The target is a DUF1990 domain-containing protein from Actinomycetes.

Target sequence: MSPDLAALTAVPFTYPEVGATRDGDLPAGVHVVRRRAVVGQGDDAFDRAVAAVFDWAPQRHAGLRVRASGPASEEGAVVLMTAGFPPVGLRIPCRVVWSLTTGPRRGYAYGTLPGHPESGEESFLVSRDGADVVFEMVAFSRLATRAARLGGPVSRVLQSIALTRYTGAVRRAARG

Starting binder sequence: DPTEERVILFFFLFPLFRPDNGDDEDEAAEVLDEFSSGNFVKAILQLLSLVLPPEEFSDFIREDGAELLEFLESSEDED

Predicted complex (target, then binder):
């Protein structure tokens, strides 16, 4: 683990509702996003979708550079994502809050760390609904700075594009 | 500022462009020409169609088309 990733293991989350995505008891007065898509059928598609989710494939497909301490299946794993390209890049540090690694529902959530432009938590979950393999995302967030408030509409469009790319990555993986 | 927002969006989208066929350089040049001419809405739409695979583009329009339209209308200069 590189020194800059190791530093992220000890810093506090930037929001008080750590783990709220696990039970769906989300805080009031925040921006909430929920997405659900069928990404495949059957056990092989489920296994491939789960593997892709834990290996950061959604974030890479969305165009983020990903440096992580390990797979997202490791609770407490740190991830530093970078949006844009050199010499200009927005750093997006997160740490895994919870992960579910067995059973018919598998996935994780990560929460924001100091330096992140937003404050909140996002979950990525693959589940079975009969033969269907379902990918679900739940996120809540607040803008971290006054300057981010002025860019709110742009941030929402960028988030929507990212969510579309996340789903595409999981669907591609499920299809094998 | 609507113009600034369009420029910021373009800046973050352009790095997602992945040329993978022989005409990709011409398409990129077309998008940059539209952007340089001040046709930011058209440039953004062209760029989205290039950076999103067709299935993902269809999904994006279905799920988020209204939000995109709202963003574009709040920013749009009439031609």

All structures and binding outcomes described here were computed by a structure prediction model; none was measured in an experiment.

The first step made a single replacement, Glu67Met, in the binder's fourth helix. Predicted affinity increased, so Met67 was carried forward. Glu67 had rested against the target's Arg156 and hydrogen-bonded to the target's Ser160. Met67 lost that hydrogen bond but kept the contact with Arg156 and added one with the target's Val157. The likely reason is that an uncharged, flexible side chain suits the nonpolar surface of Val157 better than a carboxylate does, and that this outweighed the lost hydrogen bond.

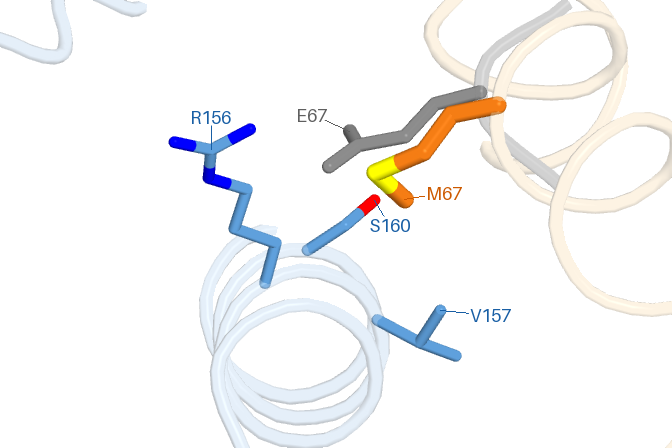
Close-up of Glu67Met beside the target's Arg156, Val157 and Ser160, with the old side chain in gray, the new one in orange and the target's residues in blue. Only one of the repeated predictions is pictured each time, with dashes for its possible hydrogen bonds; a bond that most other predictions lack is treated as absent in the text.

Leu13Ile/Phe71Val came next, pairing a replacement in the first helix with one in the fourth. Predicted affinity was essentially unchanged, and neither replacement was kept. Ile13 touched the target's Ile161 just as Leu13 had. Phe71 had lain against the target's Pro153, Val154 and Val157, whereas the smaller Val71 reached only Pro153 and Val157. Elsewhere, the binder's Leu9 picked up Val154 and its Leu68 picked up Val157. These new contacts may have made up for the smaller side chain at position 71, though the pair cannot be separated.

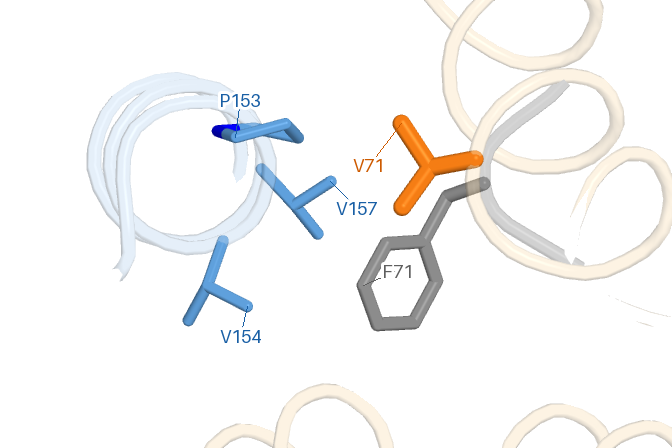
Close-up of Phe71Val beside the target's Pro153, Val154 and Val157.

The third step tested Glu56Gln alone, in the fourth helix. Predicted affinity decreased sharply, and Glu56 stayed. In the running best, Glu56 formed a salt bridge with the target's Arg165, hydrogen-bonded to the target's His61 and lay against the target's Gly168. For the Gln56 variant the model gave no trustworthy placement of the binder, so there are no new contacts to compare. Glutamine is nearly the same size as glutamate but has no charge, which suggests that the negative charge facing Arg165 was what mattered.

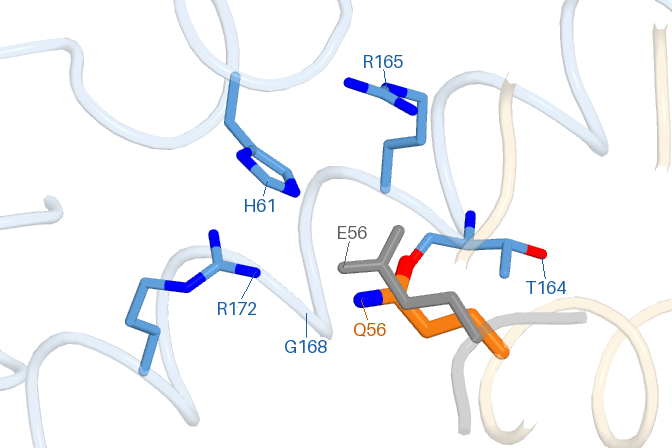
Close-up of Glu56Gln beside the target's His61, Thr164, Arg165, Gly168 and Arg172.

Two replacements in the fourth helix followed together, Glu56Asn/Met67Val. Predicted affinity again decreased sharply, and both were dropped. Before the change, Glu56 held its salt bridge with the target's Arg165 and its hydrogen bond to His61, while Met67 touched the target's Arg156 and Val157. The variant could not be placed reliably, so its contacts are unknown. Asn56 is neutral, as Gln56 was, and the loss of charge is again the likeliest explanation. Val67 cannot be judged from this pair.

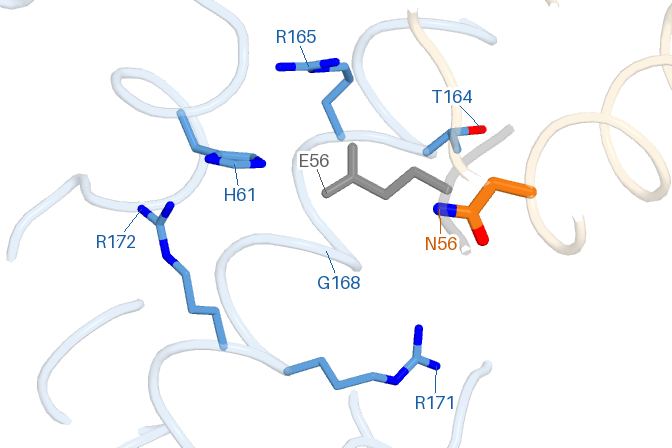
Close-up of Glu56Asn beside the target's His61, Thr164, Arg165, Gly168, Arg171 and Arg172.

Met67Leu then returned to position 67 by itself. Predicted affinity stayed about level, so Met67 remained in the running best. Both side chains met the same two target residues, Arg156 and Val157, which fits the idea that this spot accepts either of two similarly sized nonpolar groups. A salt bridge between the binder's Glu55 and the target's Arg171 disappeared from the model, without visible cost to the prediction.

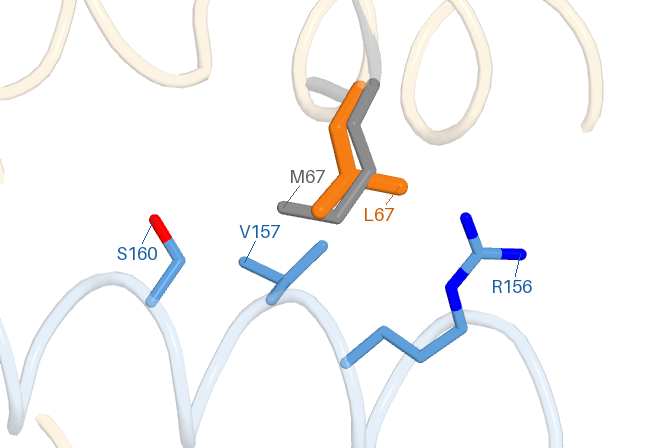
Close-up of Met67Leu beside the target's Arg156, Val157 and Ser160.

In the sixth step, Leu52Arg, in the loop before the fourth helix, was combined with Glu56Tyr. Predicted affinity fell steeply, and neither replacement was retained. Leu52 had rested on the target's Arg165, the same residue that Glu56 engaged through its salt bridge. No dependable pose was obtained for the variant. The pair removed a negative charge and added a positive one close to a target arginine, so charge repulsion is a plausible cause, but the share belonging to each replacement is unknown.

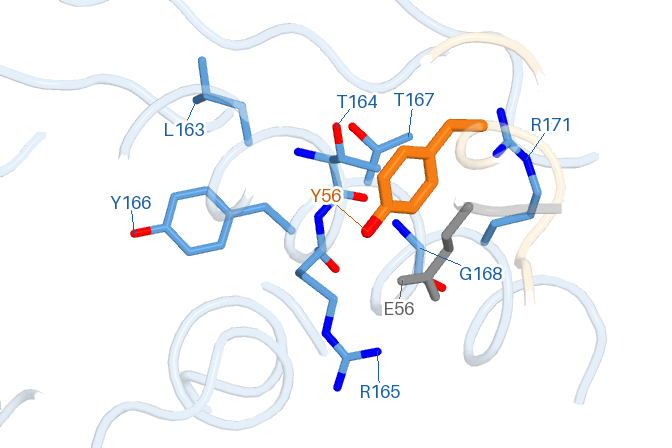
Close-up of Glu56Tyr, laid onto the earlier design's pose, beside the target's Leu163, Thr164, Arg165, Tyr166, Thr167, Gly168 and Arg171.

Ile8Val/Glu56Gln joined a small trim in the first helix to a replacement already tried alone. Predicted affinity dropped by a large margin, and the running best was left as it was. Ile8 had made only marginal contact with the target's Val154, while Glu56 still held Arg165 and His61. The model again found no reliable placement. Since Glu56Gln alone had brought a similarly large drop, it is enough to account for this one, and the step says little about Val8.

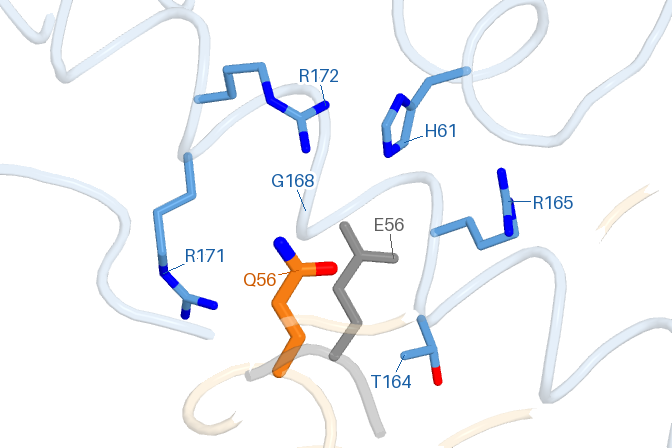
Close-up of Glu56Gln beside the target's His61, Thr164, Arg165, Gly168, Arg171 and Arg172.

Another pair, Leu52Arg/Glu56Asn, changed the same two positions as the sixth step. Predicted affinity was again far lower, and both original residues stayed. Leu52's contact with the target's Arg165 and Glu56's salt bridge with that same arginine were the interactions at stake, and the variant's pose was too uncertain to show what replaced them. As before, a neutral residue at 56 and an added arginine at 52 would both be expected to suit this positively charged area poorly.

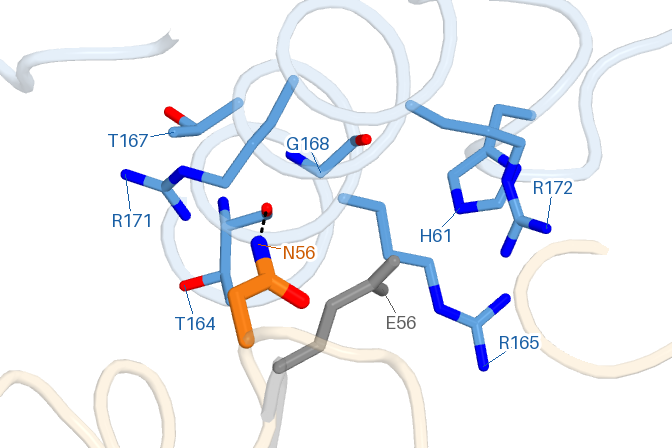
Close-up of Glu56Asn beside the target's His61, Thr164, Arg165, Thr167, Gly168, Arg171 and Arg172.

The ninth step combined Ile8Thr in the first helix with Phe60Tyr in the fourth. Predicted affinity increased, and both replacements entered the running best. Thr8 stayed at the edge of the target's Val154, much as Ile8 had. Tyr60 kept all of Phe60's contacts, with the target's Ser160, Ile161 and Thr164, and added a hydrogen bond to Ser160. Two other interactions vanished: Glu55's salt bridge with Arg171 and Asp64's hydrogen bond to Ser160. The tyrosine's hydroxyl, which phenylalanine lacks, is a reasonable explanation for the gain, but Thr8 was never tested apart from it.

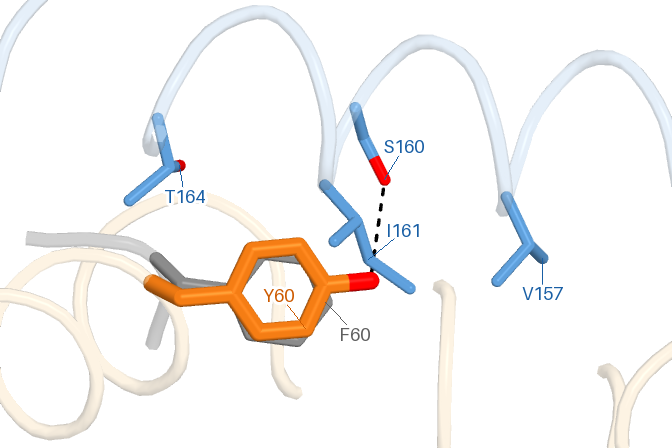
Close-up of Phe60Tyr beside the target's Val157, Ser160, Ile161 and Thr164.

Glu56Leu/Asp64Thr removed two acidic side chains from the fourth helix at once. Predicted affinity decreased sharply, and both acids were kept. At this stage Glu56 hydrogen-bonded to the target's His61 and lay against His61 and Gly168, while Asp64 formed a salt bridge with the target's Arg35 and touched Ser160. The variant had no reliable pose. Losing two negative charges opposite an arginine-rich surface probably explains the fall, although Asp64Thr was not isolated.

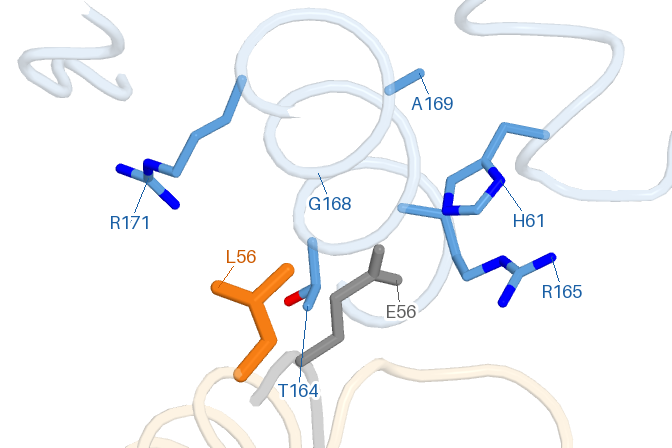
Close-up of Glu56Leu, laid onto the earlier design's pose, beside the target's His61, Thr164, Arg165, Gly168, Ala169 and Arg171.

Next came Glu5Asp, near the start of the first helix, with Val51Ile, in the third. Predicted affinity increased, and both were carried forward. The recorded contacts hardly moved: Asp5 still met the target's Val154, as Glu5 had, and residue 51 still made a hydrogen bond to the target's Arg165 through its backbone, which a change of side chain need not disturb. The binder's Leu13 gained contact with the target's Leu158. These contacts do not clearly explain the improvement, and neither replacement can claim it.

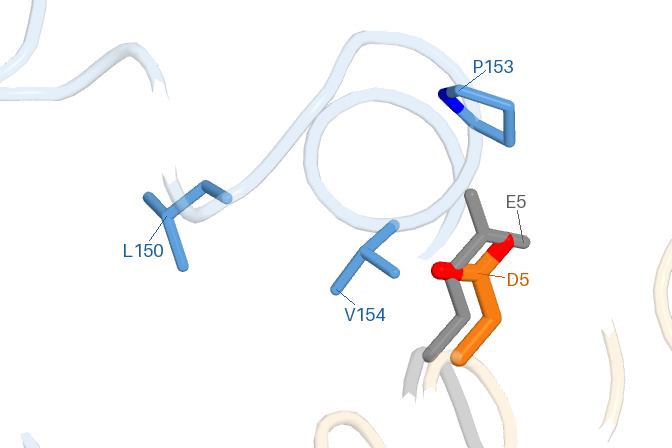
Close-up of Glu5Asp beside the target's Leu150, Pro153 and Val154.

Phe11Val/Glu55Gln altered the first and fourth helices. Predicted affinity was about the same, and the running best did not change. Phe11 had lain against the target's Val88, while the shorter Val11 only grazed the target's Phe85. Glu55 had paired with the target's Arg175, and Gln55, without a charge, held no steady contact. Both positions lost something, yet the prediction barely responded, which suggests that neither contact was critical in this design.

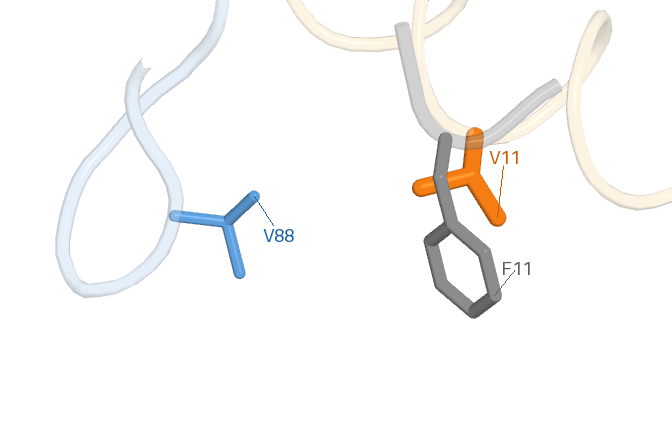
Close-up of Phe11Val beside the target's Val88.

In the thirteenth step, Pro15Ala in the first helix accompanied Met67Leu in the fourth. Predicted affinity increased, and Ala15 and Leu67 joined the running best. Pro15 had rested on the target's Gly84 and Phe85; the smaller Ala15 made lighter contact with Gly63, Ala83, Gly84 and Phe85. Leu67 kept Arg156 and Val157. Leu13 lost Ile161, and the binder's Arg18 came near the target's Arg65, a pairing of like charges. Met67Leu alone had earlier made no difference, so Pro15Ala may have contributed more, but the background had changed since then and the contacts do not settle it.

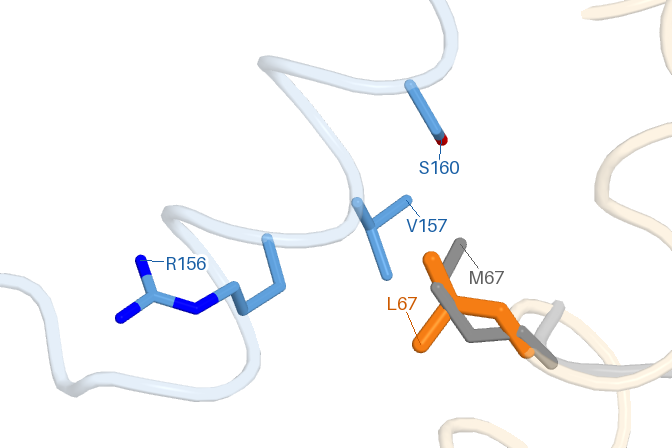
Close-up of Met67Leu beside the target's Arg156, Val157 and Ser160.

Leu16Met was a lone replacement in the first helix. Predicted affinity increased, and Met16 was kept. Leu16 had touched the target's Gly63; Met16 held that contact and reached the target's Ala83 as well. Nearby, Leu13 regained Ile161, and Phe17 now met Ala62 and Gly63. Methionine's longer, flexible nonpolar chain probably suits this surface of small residues.

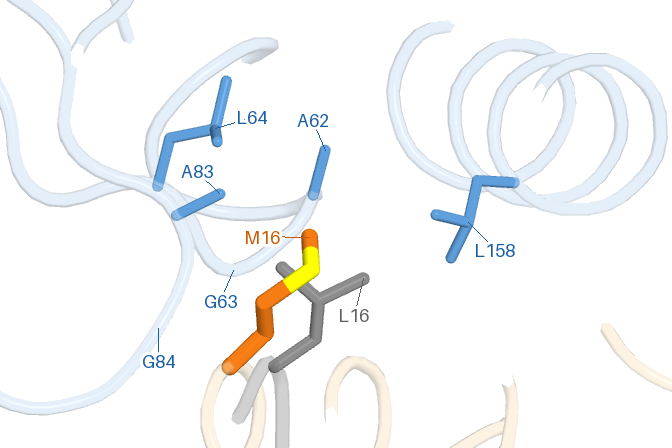
Close-up of Leu16Met beside the target's Ala62, Gly63, Leu64, Ala83, Gly84 and Leu158.

Phe17Asp/Pro53Gln changed the end of the first helix and the loop before the fourth. Predicted affinity decreased, and neither replacement was adopted. Phe17 had covered the target's Ala62, Gly63 and Arg165, whereas Asp17 kept only a backbone hydrogen bond to Arg165. Pro53's slight contact with Arg165 gave way to an equally slight one between Gln53 and Arg172. Contacts made by Thr8, Leu13 and Met16 were also lost. Swapping a large aromatic ring for a small charged group is the likelier cause, though Pro53Gln was not tested alone.

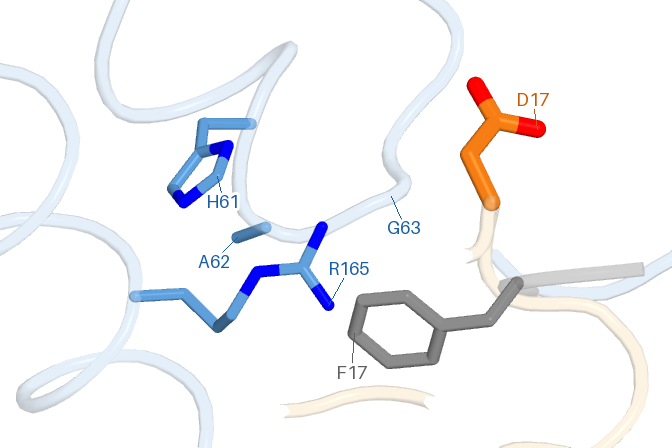
Close-up of Phe17Asp beside the target's His61, Ala62, Gly63 and Arg165.

The best design overall was therefore the one that took in Leu16Met. It differs from the start by Glu5Asp, Ile8Thr, Pro15Ala, Leu16Met, Val51Ile, Phe60Tyr and Glu67Leu, and its predicted affinity is far higher.

Final binder sequence: DPTEDRVTLFFFLFAMFRPDNGDDEDEAAEVLDEFSSGNFVKAILQLLSLILPPEEFSDYIREDGALLLEFLESSEDED

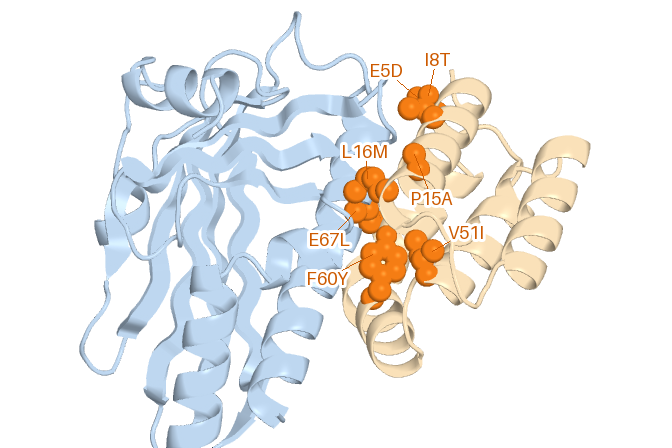
The whole final complex, with the target in pale blue, the binder in pale orange and the side chains that differ from the start shown as orange spheres.

For this target, the predictions favor a binder that sets acids against arginines and nonpolar side chains against the surface between them. Position 56 is the clearest case: glutamate there engages the target's Arg165 and His61, and every neutral replacement tried came with a steep predicted loss, once with no other change present. Asp59 facing Arg171, and Glu63 and Asp64 facing Arg35, follow the same logic but were not tested alone. Glu55 appears more dispensable.

The first helix calls for nonpolar side chains at Leu9, Phe12, Leu13, Met16 and Phe17, which cover target residues from Ala62 and Gly63 to Val157, Leu158 and Ile161. In the fourth helix, position 67 favors methionine or leucine over glutamate beside Val157, and position 60 appears to favor an aromatic ring that can also hydrogen-bond to Ser160. Small residues seem acceptable at position 15. The main things to avoid are a neutral residue at 56 and, with less certainty, an acid at 17 or an added arginine at 52.